The target is a bacterial acyltransferase, or one domain of it: MIRYRCFSVGNNLRADGDIPLIVGSGKIIIGDNVKIGNRNNWIVTSNLFEVPLLQIGNNTSINYQTTISVEEKVVIGNNCHIAGETRIYDNNSHALHYSNNRQMSKQDVAPVIIEDYVWLGLRSIILKGVHIGQGAVVAAGSVVTKNVPPMTLVGGNPARVIKQIKRGSEELD

The starting design is an 83-residue minibinder: DEDVLSLDKDLKISKEYQSLLKEVISLFEEYSESGDESAYKEAKRLAKKYIKKLSKKNDEESEFAVARFKLMLKDAPIIFGIN

The site is formed from target loops and strands. It offers the rings of Tyr64, His81, Tyr117 and Trp119, the nonpolar side chains of Val137, Met151, Leu153 and Ile165, and the positive charges of Lys163 and Arg167. The binder meets it with an N-terminal loop and its first and third helices. All structures and binding outcomes here are predictions drawn from models of the interface, and none is measured. Each trial is built on the best design so far, called the reference, and compared with it.

Once R68M is introduced in the first trial, the binder is predicted to bind more tightly. Arg68, on helix 3, lies against the target's Trp119 and hydrogen-bonds to the backbone of Tyr117 and Gly135. Methionine gives up those bonds and rests on the target's Met151 and Ile165. A long, uncharged side chain probably suits this greasy patch better than a charge that is costly to strip of water. R68M enters the reference.

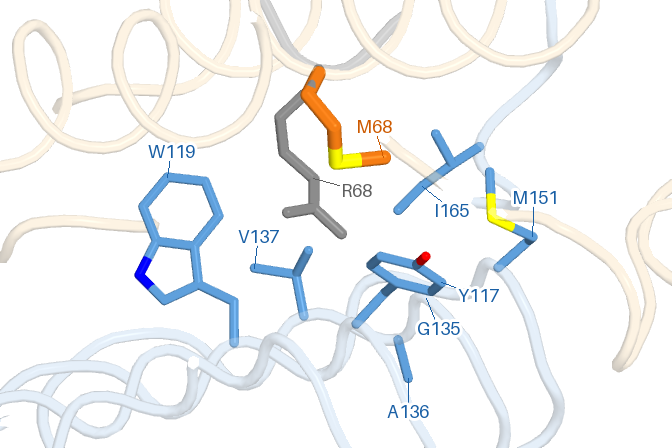
R68M near the target's Tyr117, Trp119, Met151 and Ile165, with the old side chain gray, the new one orange and target residues blue. Each close-up shows one of several predicted models, with close polar atoms joined by dashes; the discussion ignores those that don't recur across predictions.

In the presence of E2G+V4P+I25L, modelled binding is greatly diminished. Loop positions 2 and 4 have no lasting target contact before or after, and Leu25, on helix 1, covers the target's His81 and Trp119 as isoleucine does. Elsewhere, Ile78 gains a backbone bond, but the binder's Gln18, Glu63 and Ile79 lose packing. Glycine and proline may alter the loop's preferred shape, or leucine may seat the helix differently; the trial cannot separate these effects. The set is dropped.

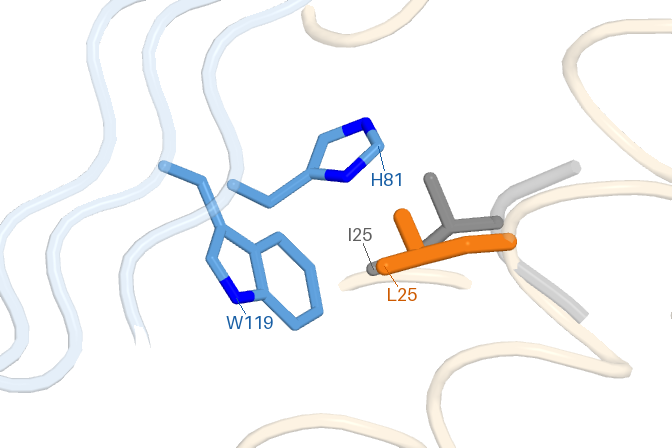
I25L beside the target's His81 and Trp119.

Against the reference, E60Y is predicted to be weaker. Glu60, on helix 3, forms a salt bridge with the target's Arg167, whereas tyrosine finds no regular partner. The binder's Lys74 gains a bridge to target Glu171, but Lys70 and Ile79 each lose a contact. Removing an acid beside the arginine plausibly contributes to the decline, and Glu60 stays.

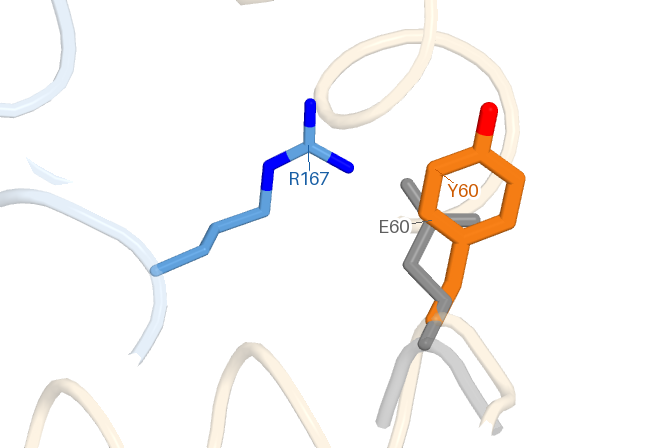
E60Y and the target's Arg167.

For I78V, the computed verdict is neutral. Both side chains, on helix 3, only graze the target's Ala139, Ala140 and Ile162, so isoleucine's extra carbon seems to add little. The binder's Leu11 loses its packing on target Tyr117 without evident cost. The reference is unchanged.

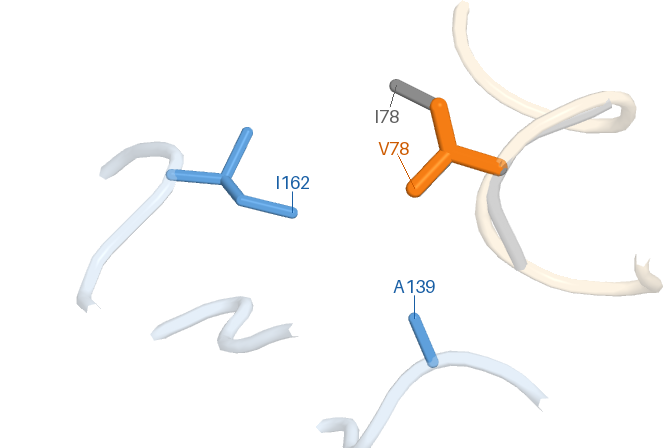
I78V near the target's Ala139 and Ile162.

In the F80T variant, the predicted interaction is severely weakened. Phe80, on helix 3, lies against the target's Trp119, and with threonine the model cannot place the binder reliably. A small polar side chain presumably cannot replace the broad ring, either against the tryptophan or within the binder's own fold. Phe80 is retained.

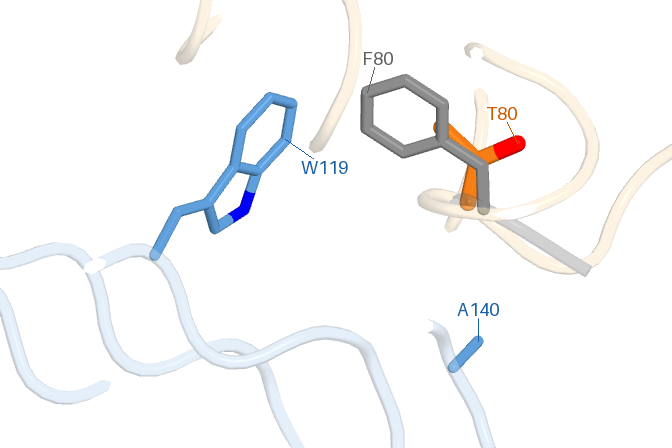
The site of F80T, with the target's Trp119 and Ala140.

The E29R variant is expected to be a much weaker binder than the reference. Glu29, on helix 1, hydrogen-bonds to the target's His81, and the arginine variant has no dependable bound arrangement. Arginine is longer, oppositely charged and unable to accept a hydrogen bond through its side chain, any of which could disturb the fit. It is not kept.

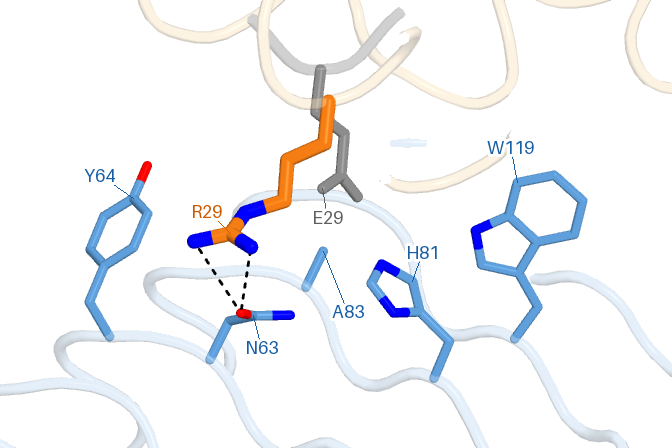
The site of E29R, with the target's Asn63, Tyr64, His81 and Trp119.

Once E33Q is in place, the binder is predicted to bind about as before. Glu33, further along helix 1, both touches and hydrogen-bonds to the target's Tyr64. Glutamine loses the packing but keeps the bond, which suggests that a polar group of this reach is enough without the charge. The reference keeps Glu33.

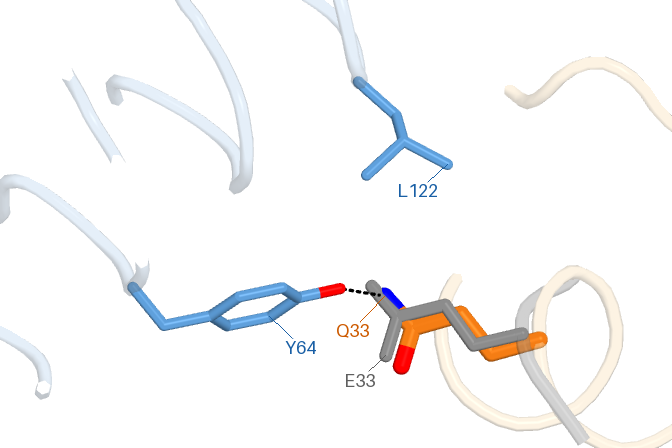
E33Q near the target's Tyr64 and Leu122.

With D8I, computed binding is diminished. The backbone of Asp8, in the N-terminal loop, hydrogen-bonds to the target's Gln134, while isoleucine instead leans on Gln134 and Met151. The binder's Ile78 gains a backbone bond, but Gln18 and Ile79 lose packing on target Asn79 and Leu153. A bulky, branched residue may gain its local contact at the expense of the wider fit. The substitution is discarded.

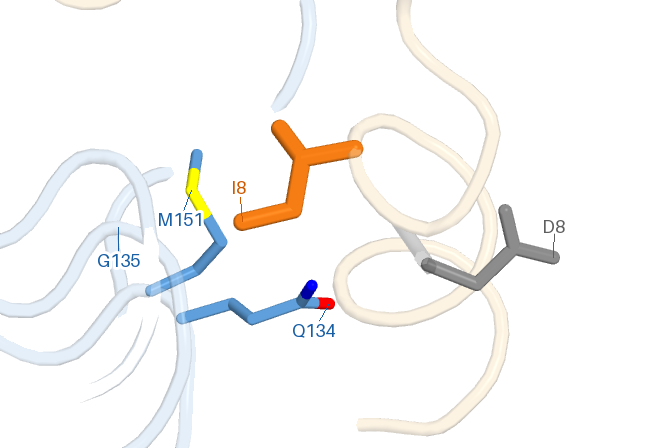
D8I near the target's Gln134 and Met151, with the old binder laid onto the new pose.

Compared with the reference, D1W is modelled as far weaker. Asp1, at the tip of the loop, has no persistent target contact. Tryptophan reaches the target's Glu115, but the binder shifts, and its Leu11 and Ile13 lose packing on target Tyr117, along with the backbone bond from Ile13. The new contact may draw the loop away from a better position. Asp1 stays.

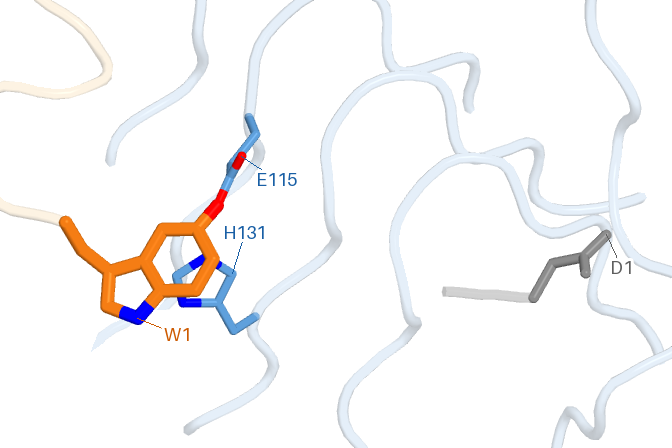
D1W near the target's Glu115 and His131, with the old binder laid onto the new pose.

For L7Q+L71D+M72I, the predicted verdict is strongly unfavorable, and no trustworthy complex emerges. In the reference, loop residue Leu7 has no settled target contact. On helix 3, Leu71 sits against the target's Val137, Lys163 and Ile165, and Met72 against Trp119. Placing aspartate on a largely nonpolar surface is the most obvious liability, even with a lysine nearby, but no substitution is tested alone. None is carried forward.

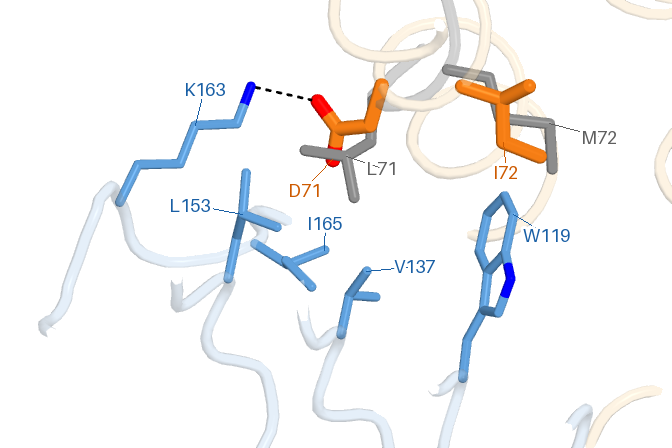
The sites of L71D and M72I, with the target's Trp119, Val137, Lys163 and Ile165.

In the V4N+E60Y+M68A variant, the modelled interaction is greatly weakened, and the binder's placement becomes uncertain. Val4 has no regular target contact to lose. E60Y again removes the acid facing target Arg167, and alanine at 68 is probably too short to cover target Met151 and Ile165. Since E60Y alone is less damaging, the other substitutions likely add to the loss, in unknown shares. The reference stands.

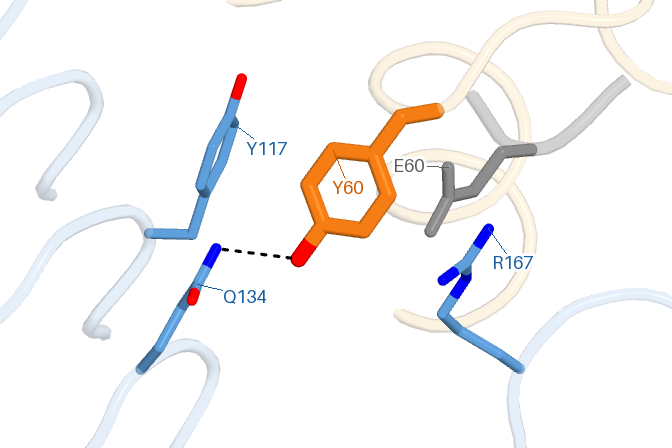
The site of E60Y, with the target's Tyr117, Gln134 and Arg167.

The E29D variant is predicted to be a far weaker binder than the reference. Aspartate keeps the hydrogen bond to the target's His81, yet the binder moves: Leu11 comes off target Tyr117, and Glu60 and Glu63 lose contacts with target Arg167. The shorter acid may have to pull the helix out of position to reach the histidine. Taken with E29R, this suggests that length matters here as well as chemistry. Glu29 remains.

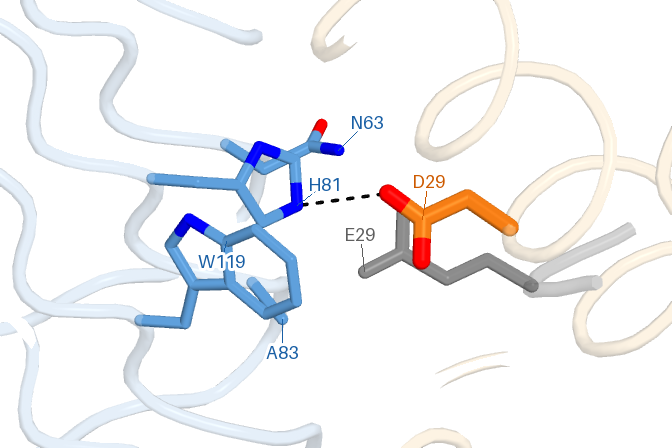
E29D near the target's Asn63, His81 and Trp119.

Once L5T is made, the binder is expected to bind much more loosely. Neither residue at this loop position holds a contact with the target, so local contacts do not explain the result. The binder nevertheless shifts, and Leu11 and Ile13 lose their hold on target Tyr117, as with D1W. Leucine may help to organize the loop, and it is retained.

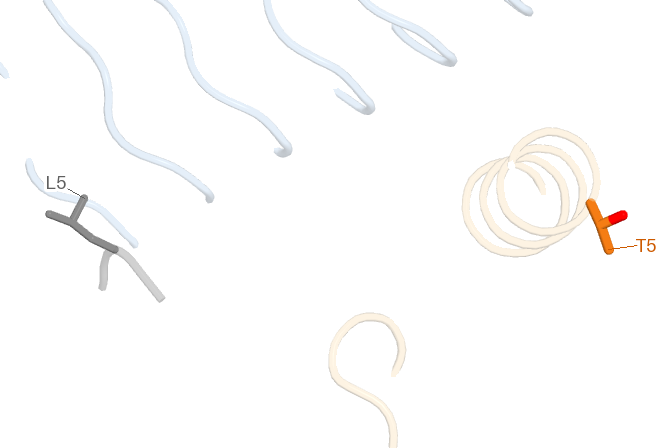
L5T, with the old binder laid onto the new pose and no target residue close enough to be drawn.

In the presence of D3E+D8S+L11F, predicted binding is enhanced. All three lie in the N-terminal loop. Glu3 makes a backbone-to-backbone hydrogen bond with the target's Arg167, where Asp3 has no stable contact. Ser8 gives up the bond to target Gln134 and only brushes it, while Phe11 preserves leucine's backbone bond and packing with target Tyr117. The binder's Leu5 now settles on target Met151 and Arg167 and pairs with the backbone of Ile165.

The loop appears to lie down along the target, outweighing the lost contacts of binder Glu60 with Arg167 and binder Lys70 with Leu172. No single substitution can be credited, although the result suggests that the lost Gln134 bond is not the whole explanation for D8I. All three join the reference.

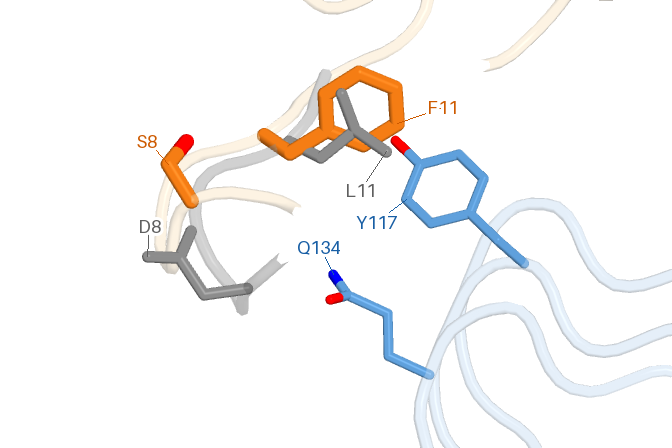
L11F and D8S beside the target's Tyr117 and Gln134.

Against this reference, K22M is computed to be stronger. Lys22, on helix 1, scarcely reaches the target's Asn59, whereas methionine lies against His81. The binder's Glu29 also gains packing on that histidine, Gln18 hydrogen-bonds to target Asn79, and Glu2 meets target Lys166. Replacing an unpaired charge with a flexible nonpolar chain probably lets the helix sit more snugly. K22M is carried forward.

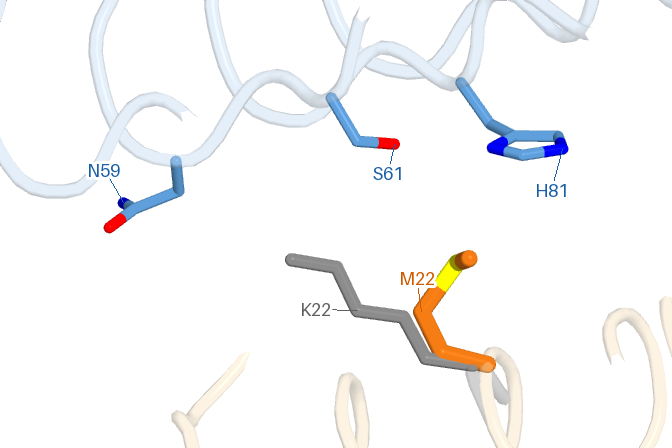
K22M near the target's Asn59, Ser61 and His81.

For I78V, now on the updated reference, the predicted verdict is neutral. Valine lightly touches the target's Ala139, Ala140 and Ile162 and lacks the backbone bond that Ile78 makes to Ala140. The binder's Asp75 gains packing on target Lys163, while Glu3 loses a salt bridge to target Arg167. These changes either balance or matter little, and Ile78 stays.

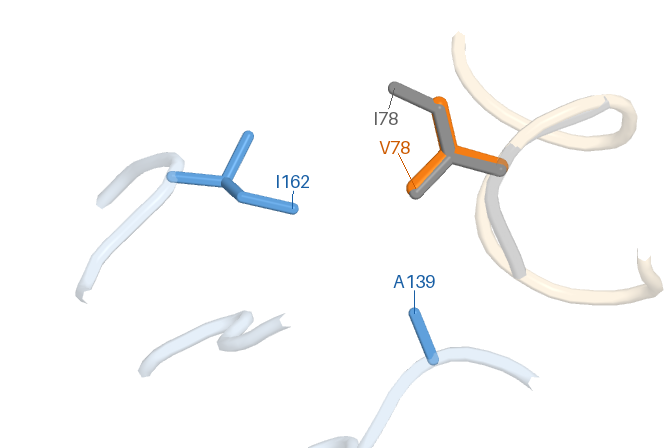
I78V with the target's Ala139 and Ile162.

In the K15N variant, the modelled interaction is essentially preserved. Lys15, on helix 1, has no consistent target partner, and asparagine makes only glancing contact with the target's Asn59. The position seems peripheral enough to accept either polar residue. The substitution is not carried forward.

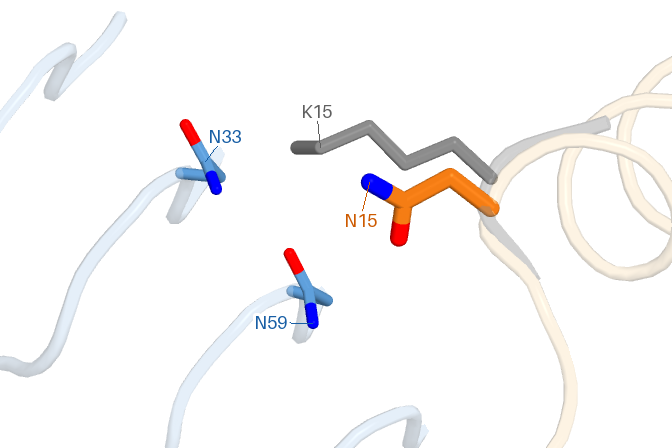
K15N near the target's Asn33 and Asn59.

The K70Q variant is predicted to bind about as well as the reference. Lys70, on helix 3, hydrogen-bonds to the backbone of the target's Gly168 and touches Leu172, while glutamine simply rests against Gly168. Contacts with this end of the target chain may be loose enough to exchange at little cost. Lys70 is kept.

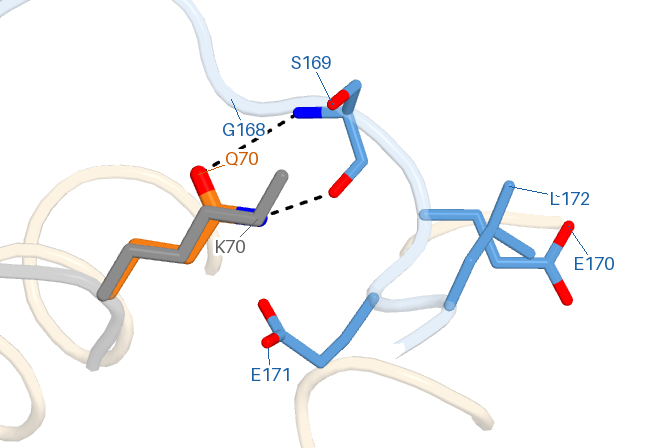
K70Q beside the target's Gly168 through Leu172.

The best design carries D3E+D8S+L11F+K22M+R68M. Its interface is modelled with confidence, and it is predicted to bind far better than the starting design: DEEVLSLSKDFKISKEYQSLLMEVISLFEEYSESGDESAYKEAKRLAKKYIKKLSKKNDEESEFAVAMFKLMLKDAPIIFGIN

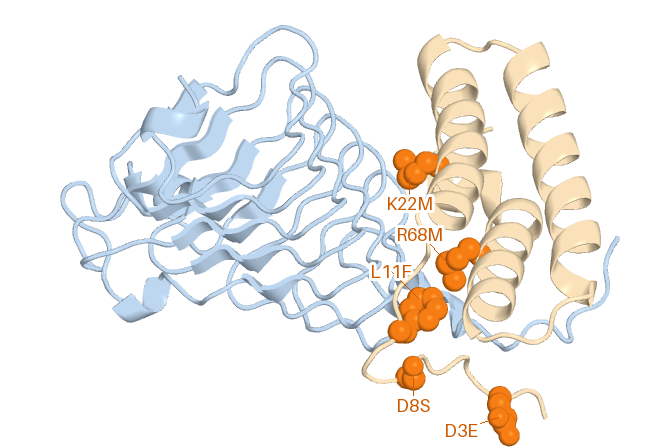
The whole final complex, with the target pale blue, the binder pale orange and the side chains that differ from the start as orange spheres.

The predictions favor a binder whose third helix covers the target's Trp119 and the neighboring Val137, Met151, Leu153 and Ile165 with substantial nonpolar side chains. Methionine at binder position 68 has direct support, and Phe64, Leu71, Met72 and Ile79 complete the patch, with Asp75 pairing with target Lys163. Phe80 is worth preserving, although it is not among the final design's direct contacts. On helix 1, the models favor Met22 and Ile25 against the target's His81, a full-length glutamate at 29 to bond with it, and glutamate or glutamine at 33 for target Tyr64.

The N-terminal loop does best in these models when it follows the target closely, with Phe11 and Ile13 on Tyr117 and with Glu3 and Leu5 bonding to the backbone of Arg167 and Ile165. Acidic binder residues suit Arg167, though the partner can change: Glu3 and Glu63 fill that role in the final design. Binder positions 15, 70 and 78 tolerate the modest changes tried. The predictions argue against shrinking or charging the nonpolar face, shortening or reversing the acid at 29, and adding hydrophobic bulk at 1 or 8. They also discourage treating a loop residue as free to change merely because it makes no contact with the target.